# Mutating a nanobody against a DUF4286 protein

The target is a DUF4286 domain-containing protein from Arcticibacterium luteifluviistationis.

Target sequence: MILHLILSSFTFSIEYSHALLFENSLNTEIVPFLNSLEEVKSLKLYKLITDIETGGQNLSLQIFLENMDKHKSIEANHKAKILSILDAKFAGKYVYFQSLLEEI

Starting nanobody, numbered sequentially along the chain: QVQLVESGGGLVQAGDSLRLSCAASGRTDSIYGMAWFRQAPGKEREFVAAIRWSSGSTYYADSVRGRFTISKDNAKNTVNLRMNSLKSEDTAIYYCAAYVPSSSSSRDYINIYIYWGQGTQVTVSS

Co-folded model of the target and the binder:
Amino acid sequence: MILHLILSSFTFSIEYSHALLFENSLNTEIVPFLNSLEEVKSLKLYKLITDIETGGQNLSLQIFLENMDKHKSIEANHKAKILSILDAKFAGKYVYFQSLLEEI
Amino acid sequence: QVQLVESGGGLVQAGDSLRLSCAASGRTDSIYGMAWFRQAPGKEREFVAAIRWSSGSTYYADSVRGRFTISKDNAKNTVNLRMNSLKSEDTAIYYCAAYVPSSSSSRDYINIYIYWGQGTQVTVSS
């Protein structure tokens, strides 16, 4: 049996005035934390460059996982910490949604 | 400490272009990014554009996207704002800002301080 990779994708929308600081927190706090976790196969961080009116800057944090069990472990054990770190500086300044994708 | 000096402001006509510059001096070796803000009379200071120093990634307020371009010159620790298709509502004092971590080490980027310039006036007449 060949297991398909799982992508857990966070899409953040951050007020433009805080976008540079938010990017810094992702790069210096969130990404190093996630990279230290055995569940995480790799990460990619992207900025939305398509000109759409969203009221804020969109950033995509893509977490590549070996399987669904790794995803469930992150959700149960680590997601609250990610959000706590961001909320300490940016509560009320951003929203997010999460997508879960399977490689095909 | 970091000192910021804006230049390039002035009086122009609607539809004209103008280029602002901001030179950073002092302890500039670890600038994380630079930005432009503006403040019109009777209004709060608002974000205009920013640039991440290492990557060159840019950020724009919706009101200026497509008309304004932020750019950097690493060798001179300078950020520029090219303003095209100027409108009367762009009239404001334009302030340069620099984002500087509390330490030059990458692991110390948790705290970023913001330094401000004195501002340069841009006036757009119709």

All structures and binding outcomes here are computed predictions, with no measurements behind them.

1. Tyr109Thr appears, in the model, to improve binding to the target. In the binder's CDR3, Tyr109 makes a backbone hydrogen bond to the target's Asn24, while threonine has no lasting contact with the target, so the contacts don't explain the gain. This candidate becomes the parent, the design that the next mutation builds on.

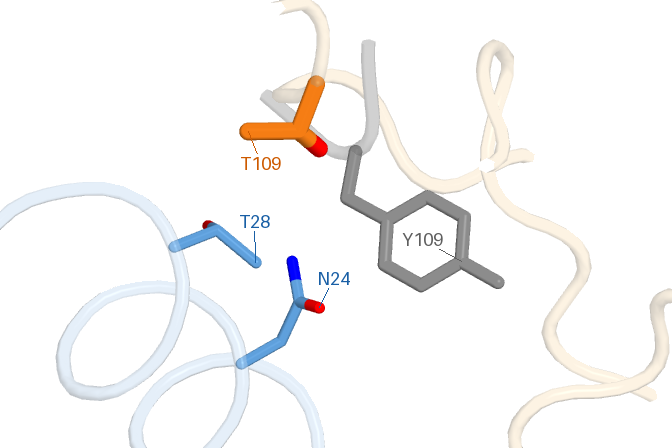
Tyr109Thr with target Asn24 and Thr28, showing the old side chain in gray, the new one in orange and target residues in blue. Each close-up shows one of several predicted models, with close polar atoms joined by dashes; the text counts only contacts that most of the models share.

2. Our calculations indicate that Tyr32Phe strongly favors complex formation. This CDR1 tyrosine rests against target Leu20 and Asn24 and hydrogen-bonds to the Asn24 backbone. Phenylalanine gives up that bond but also reaches Leu21, and a nonpolar ring may better suit these leucines on the target's helix. Elsewhere, binder Asp108 gains a salt bridge to target Lys81 and the backbone of binder Ile110 bonds to Glu29, while the framework loses its hydrogen bonds to target Tyr16. The mutation is carried forward.

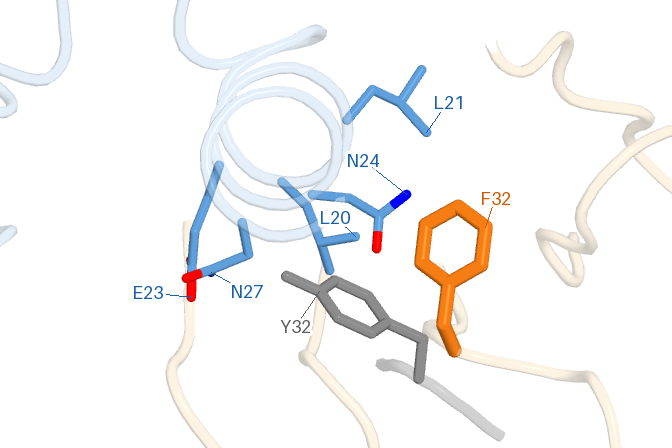
Tyr32Phe with target Leu20, Leu21, Glu23, Asn24 and Asn27.

3. Put simply, Phe32Ile, Arg52Tyr and Pro101Glu together are predicted to make this binder stick more tightly. In CDR2, Tyr52 trades arginine's salt bridge with target Glu23 for hydrogen bonds to Asn24 and Asn27, while still lying against Leu20 and Glu23. Binder Ser55 and Ser57 now hydrogen-bond to Glu23, and Asp62 regains its bond to target Tyr16, though the CDR3 links to Lys81 and Glu29 disappear.
Ile32 touches only Asn24, and CDR3 position 101 has no stable contact before or after. This candidate alone can't divide the credit, and all three mutations enter the new parent.

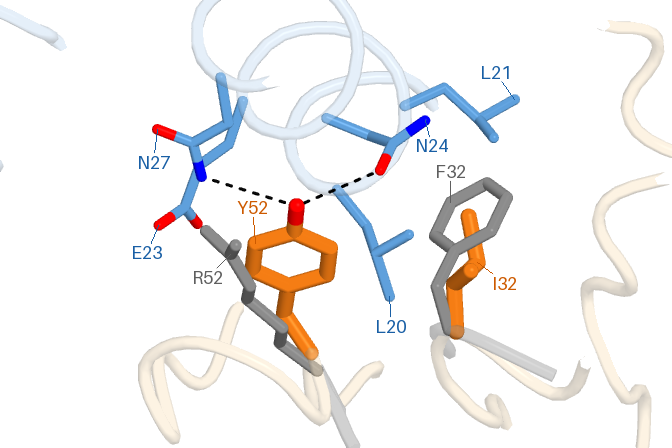
Arg52Tyr and Phe32Ile with target Leu20, Leu21, Glu23, Asn24 and Asn27.

4. The computed outcome of Tyr52Arg for engagement of the target is a large loss. Arginine restores the salt bridge to target Glu23 and still hydrogen-bonds to Asn24, but the Asn27 bond goes, as do the bonds from binder Ser55 and Ser57 to Glu23. This reversion isolates position 52 and suggests that tyrosine, with the polar network around it, is worth more than the charge pair. The parent keeps Tyr52.

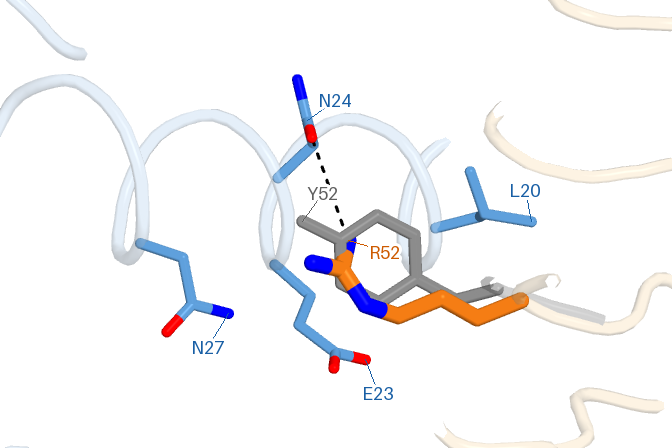
Tyr52Arg with target Leu20, Glu23, Asn24 and Asn27.

5. Let's talk about Ser57Gln. It is predicted to leave binding about the same. The CDR2 serine hydrogen-bonds to target Glu23, whereas the longer glutamine leans against Glu23 and Lys47 and hydrogen-bonds to Lys47. One polar contact seems to stand in for another, and the parent is unchanged.

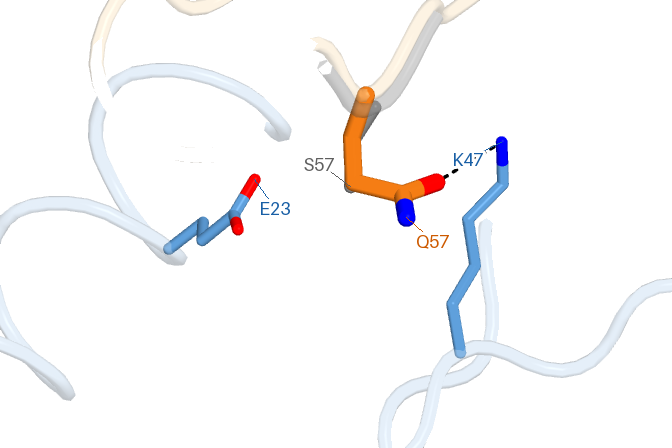
Ser57Gln with target Glu23 and Lys47.

6. What happens to modelled binding with Ile51Thr is that it roughly stays put. Either side chain at this CDR2 position only grazes target Leu20, so making it smaller and more polar probably changes little that the target can feel. The parent retains Ile51.

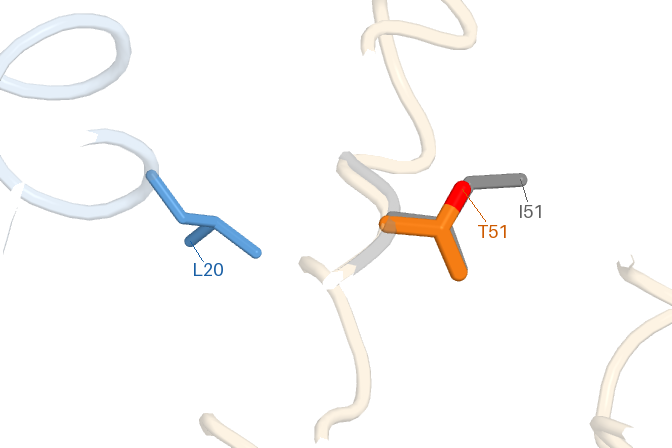
Ile51Thr with target Leu20.

7. Ala50Phe, Tyr52Arg and Ser55Ala, all in CDR2, appear to impair predicted binding severely. In the parent, Ala50 sits against target Leu20, Tyr52 bonds to Asn24 and Asn27, and Ser55 bonds to Glu23. The candidate has no reliable placement on the target, so its contacts can't be read. Tyr52Arg is costly alone, and extra bulk at 50 or the missing hydroxyl at 55 may add to that. None is kept.

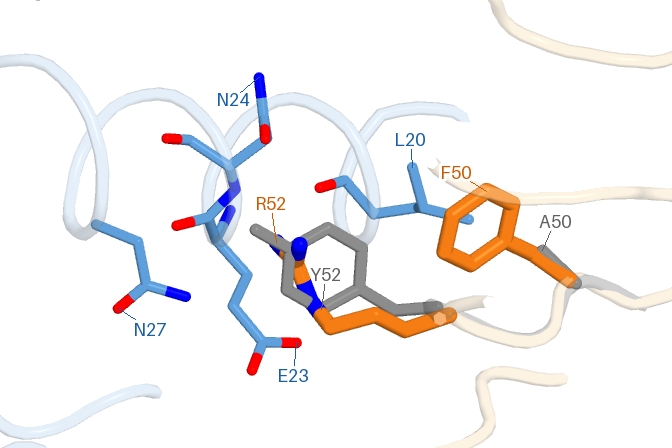
Tyr52Arg and Ala50Phe overlaid on the parent's pose, with target Leu20, Glu23, Asn24 and Asn27.

8. Our calculations indicate that Thr58Tyr, Tyr59Gln and Ile110Asp together strongly disfavor complex formation. The parent's Thr58 makes a backbone hydrogen bond to target Lys47, and its Ile110 just brushes Lys89. Tyr59, in CDR2, lies across target Ala19, Leu20, Lys47 and Gln57 and hydrogen-bonds to Glu23. No dependable complex emerges after the changes. Losing that ring is a plausible cause, though this candidate doesn't isolate it, and the parent stands.

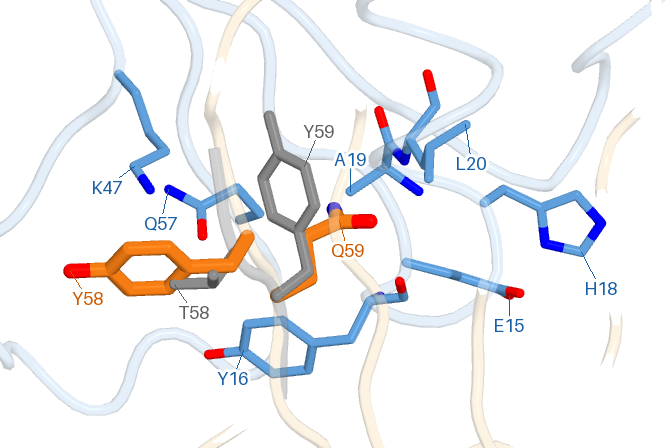
Tyr59Gln and Thr58Tyr overlaid on the parent's pose, with target residues including Ala19, Leu20, Lys47 and Gln57.

9. Put simply, Ile51Val is expected to make this binder stick about as well as before. Valine skims target Leu20 just as isoleucine does, and a backbone hydrogen bond appears between binder Ile110 and target Lys89 with no clear benefit. As with threonine, position 51 looks tolerant of modest changes. The parent stays the same.

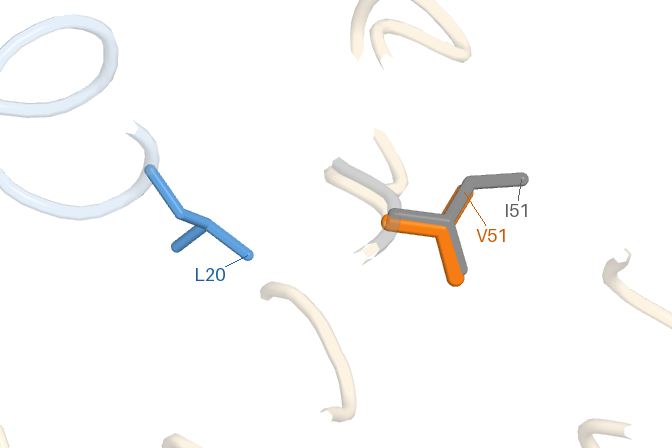
Ile51Val with target Leu20.

10. The predicted outcome of Tyr59Val for engagement of the target is a large loss. With this change alone, the model can no longer place the binder with confidence. Tyrosine spans target Ala19 and Leu20 on the helix and Lys47 and Gln57 on the strands, and bonds to Glu23. Valine is probably too short to cover that surface, and its side chain can't hydrogen-bond. Tyr59 stays.

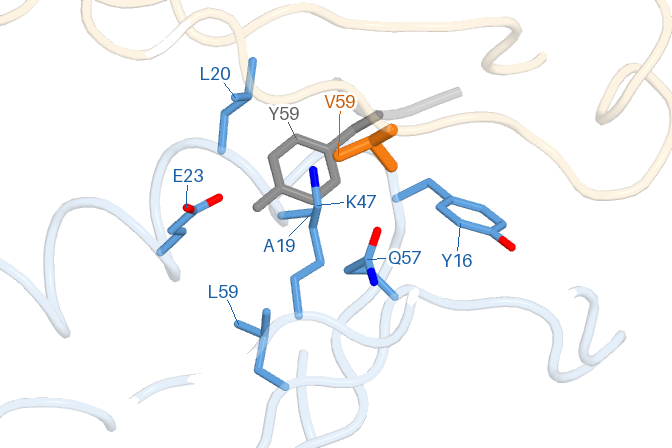
Tyr59Val with target residues including Ala19, Leu20, Glu23, Lys47 and Gln57.

11. Let's talk about Tyr52Phe. It hurts predicted binding badly. The ring still rests on target Leu20, Glu23 and Asn24, but the hydrogen bonds to Asn24 and Asn27 vanish, along with binder Ser57's bond to Glu23. A new backbone bond from binder Ile110 to target Lys89 doesn't make up for them. Since only the hydroxyl is removed, that group seems central to tyrosine's value here, and the parent keeps it.

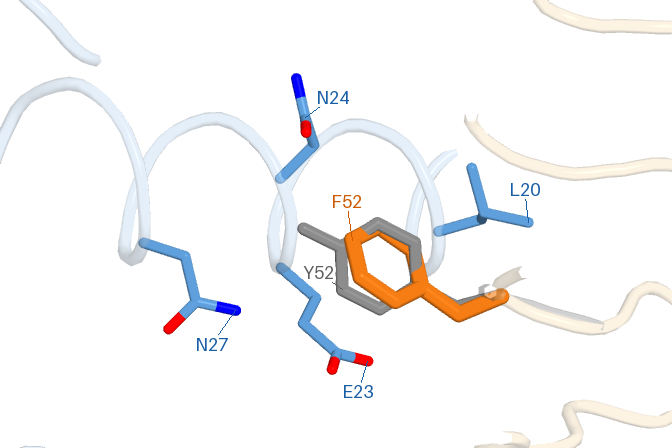
Tyr52Phe with target Leu20, Glu23, Asn24 and Asn27.

12. What happens to computed binding with Ala50Leu is that it drops sharply. Alanine's methyl group nestles against target Leu20, and with leucine there the model finds no convincing complex. A larger nonpolar residue might seem a good partner for Leu20, but there is probably no room, which would also fit the earlier candidate carrying Phe50. Ala50 is retained.

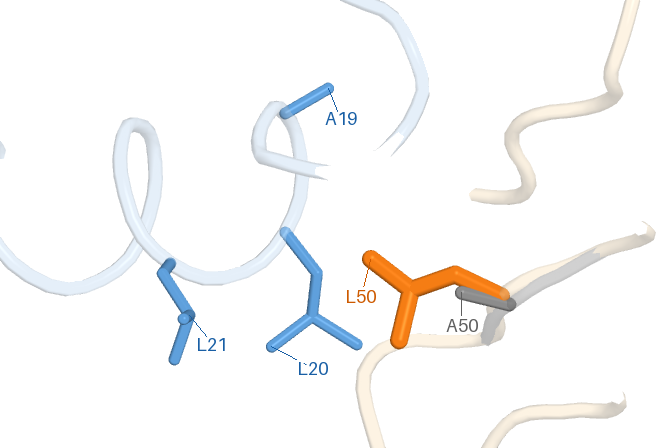
Ala50Leu overlaid on the parent's pose, with target Ala19, Leu20 and Leu21.

13. Ser57Pro appears to impair modelled binding greatly. Proline can't replace the serine's hydrogen bond to target Glu23, and the binder's position on the target becomes uncertain. Proline also restricts the backbone and removes its amide hydrogen, which may distort CDR2 just before the interface residues Thr58 and Tyr59. The parent is unchanged.

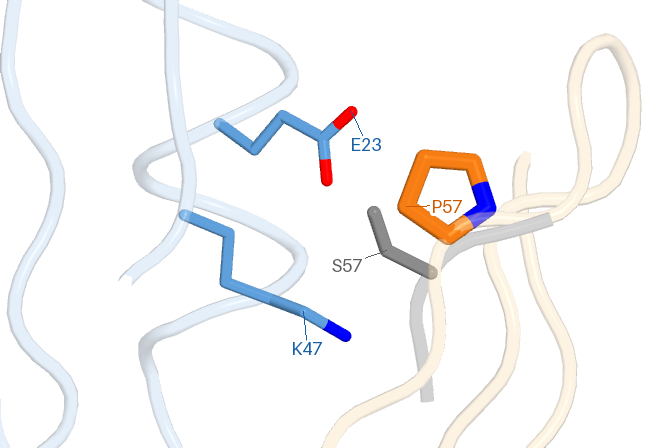
Ser57Pro with target Glu23 and Lys47.

14. Our calculations indicate that Ser57Gly strongly disfavors complex formation. The bond to target Glu23 is gone, and glycine makes only a glancing contact with Lys47. Serine and glutamine both serve here while proline and glycine don't, which suggests a need for a hydrogen-bonding side chain, although altered backbone flexibility could matter too. Ser57 stays.

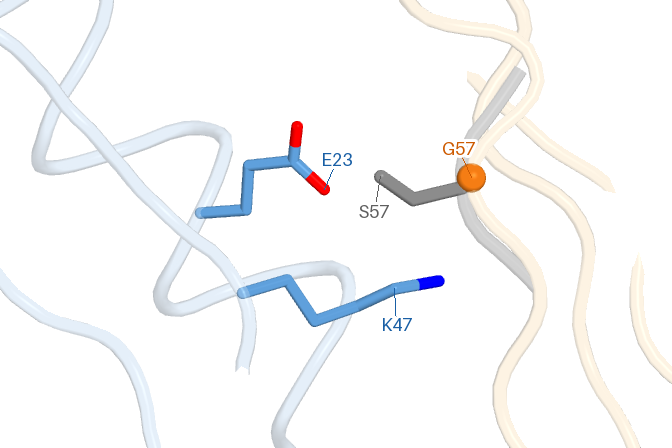
Ser57Gly with target Glu23 and Lys47.

15. Put simply, Gly33Phe, Tyr59Ser and Ile112Tyr together are predicted to make this binder stick much less tightly. In the parent, Gly33 of CDR1 lightly touches target Leu20, Ile112 of CDR3 rests on Leu21, and Tyr59 bridges helix and strands. The candidate yields no trustworthy binding position. Serine can't cover what Tyr59 does, and the new rings may crowd the leucines, but these effects can't be separated. None is carried forward.

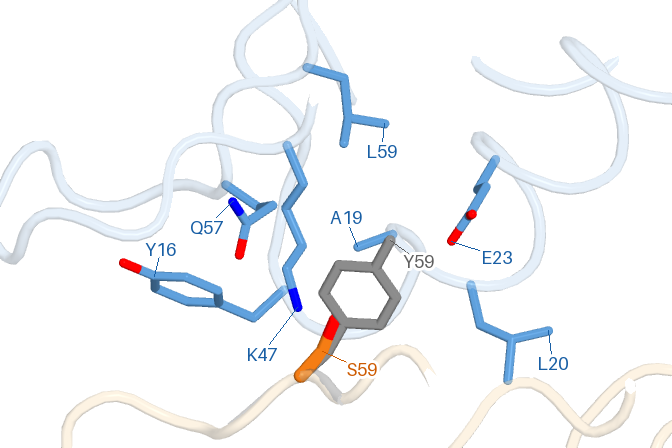
Tyr59Ser overlaid on the parent's pose, with target residues including Ala19, Leu20, Glu23, Lys47 and Gln57.

16. The modelled outcome of Gly33Arg, Tyr59His and Tyr99Phe for engagement of the target is a large loss. The parent's Tyr99, in CDR3, lies against target Leu20 and Leu21, and here again the binder can't be placed reliably. Histidine keeps a ring at 59 but has less reach toward target Glu23, and arginine at 33 adds bulk and charge near Leu20. No single mutation can be blamed, and the parent stands.

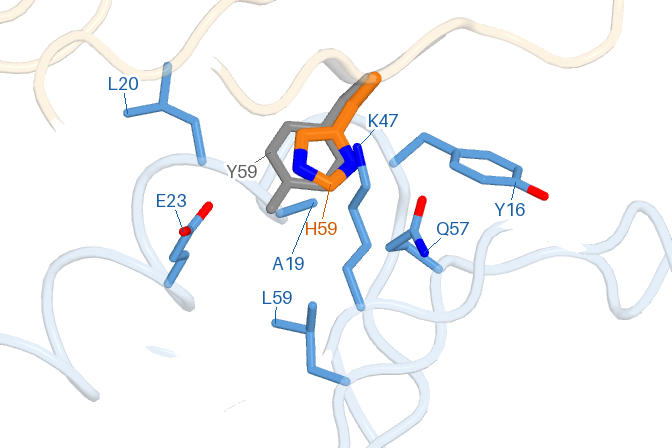
Tyr59His overlaid on the parent's pose, with target residues including Ala19, Leu20, Glu23, Lys47 and Gln57.

17. Let's talk about Gly33Pro. It greatly hurts predicted binding, and no well-defined complex remains. Glycine's slight contact with target Leu20 hardly explains so large a loss. The position may have no space for a side chain, or CDR1 may need glycine's backbone freedom, and either would fit the candidates carrying Phe33 and Arg33. Gly33 is kept.

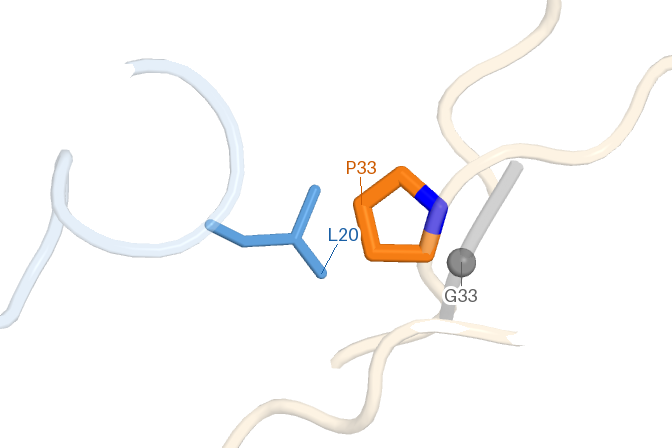
Gly33Pro overlaid on the parent's pose, with target Leu20.

18. What happens to predicted binding with Tyr52Lys is that it falls steeply. Lysine still lies along target Leu20, Glu23 and Asn24 and forms a salt bridge with Glu23, but loses the hydrogen bonds to Asn24 and Asn27. As with arginine, pairing charges seems a poor substitute for a hydroxyl held out on a rigid ring. The parent keeps Tyr52.

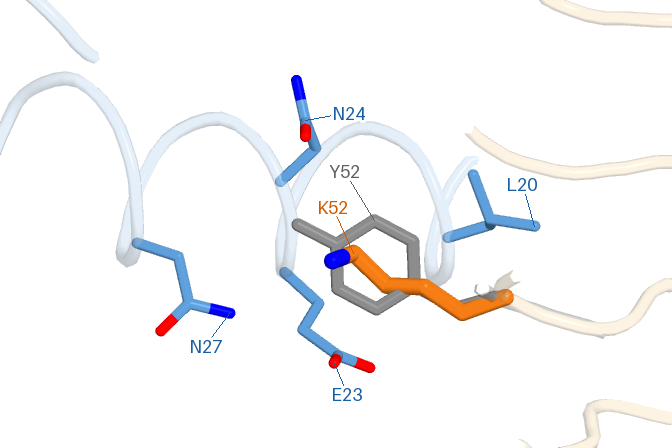
Tyr52Lys with target Leu20, Glu23, Asn24 and Asn27.

The best design overall is candidate 3, which differs from the start by Tyr32Ile, Arg52Tyr, Pro101Glu and Tyr109Thr. It is predicted to bind far better than the starting nanobody, and its interface is modelled with confidence.

Final sequence: QVQLVESGGGLVQAGDSLRLSCAASGRTDSIIGMAWFRQAPGKEREFVAAIYWSSGSTYYADSVRGRFTISKDNAKNTVNLRMNSLKSEDTAIYYCAAYVESSSSSRDTINIYIYWGQGTQVTVSS

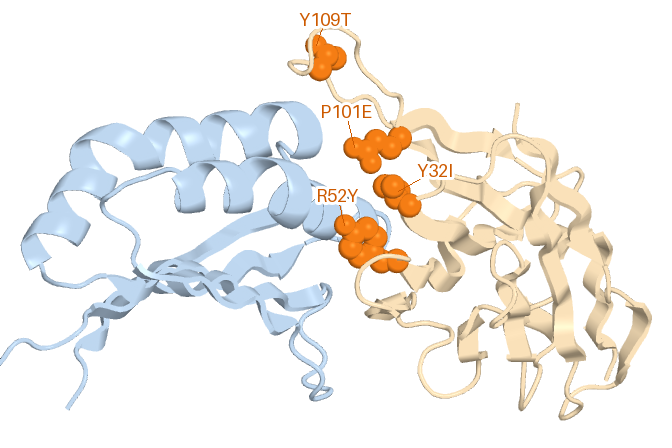
The final complex, with the target in pale blue, the binder in pale orange and side chains that differ from the start as orange spheres.

The predictions favor a binder that fits closely around the target's Leu20 and Leu21 and hydrogen-bonds to the neighboring Glu23, Asn24 and Asn27. CDR2 carries much of this. Binder position 52 wants tyrosine, the only residue tried there that bonds to Asn27. Position 59 also favors tyrosine, which links the helix to the strands and bonds to Glu23. Position 57 wants a polar side chain such as serine or glutamine, and the positions beside Leu20 favor small residues, alanine at 50 and glycine at 33.

At binder position 32, phenylalanine is favored over tyrosine, while isoleucine is supported only as part of a combination. Position 51 accepts isoleucine, valine or threonine. Other contacts are never tested alone: binder Tyr99 and Ile112 cover the target's leucines, Ser55 bonds to Glu23, the Thr58 backbone bonds to Lys47, framework Phe47 and Asp62 meet target Tyr16, and Arg65 pairs with target Asp51.

The predictions argue against removing the Tyr52 hydroxyl, trading that tyrosine for a positive charge aimed at Glu23, shrinking Tyr59, enlarging Ala50 or Gly33, and placing proline or glycine at 57.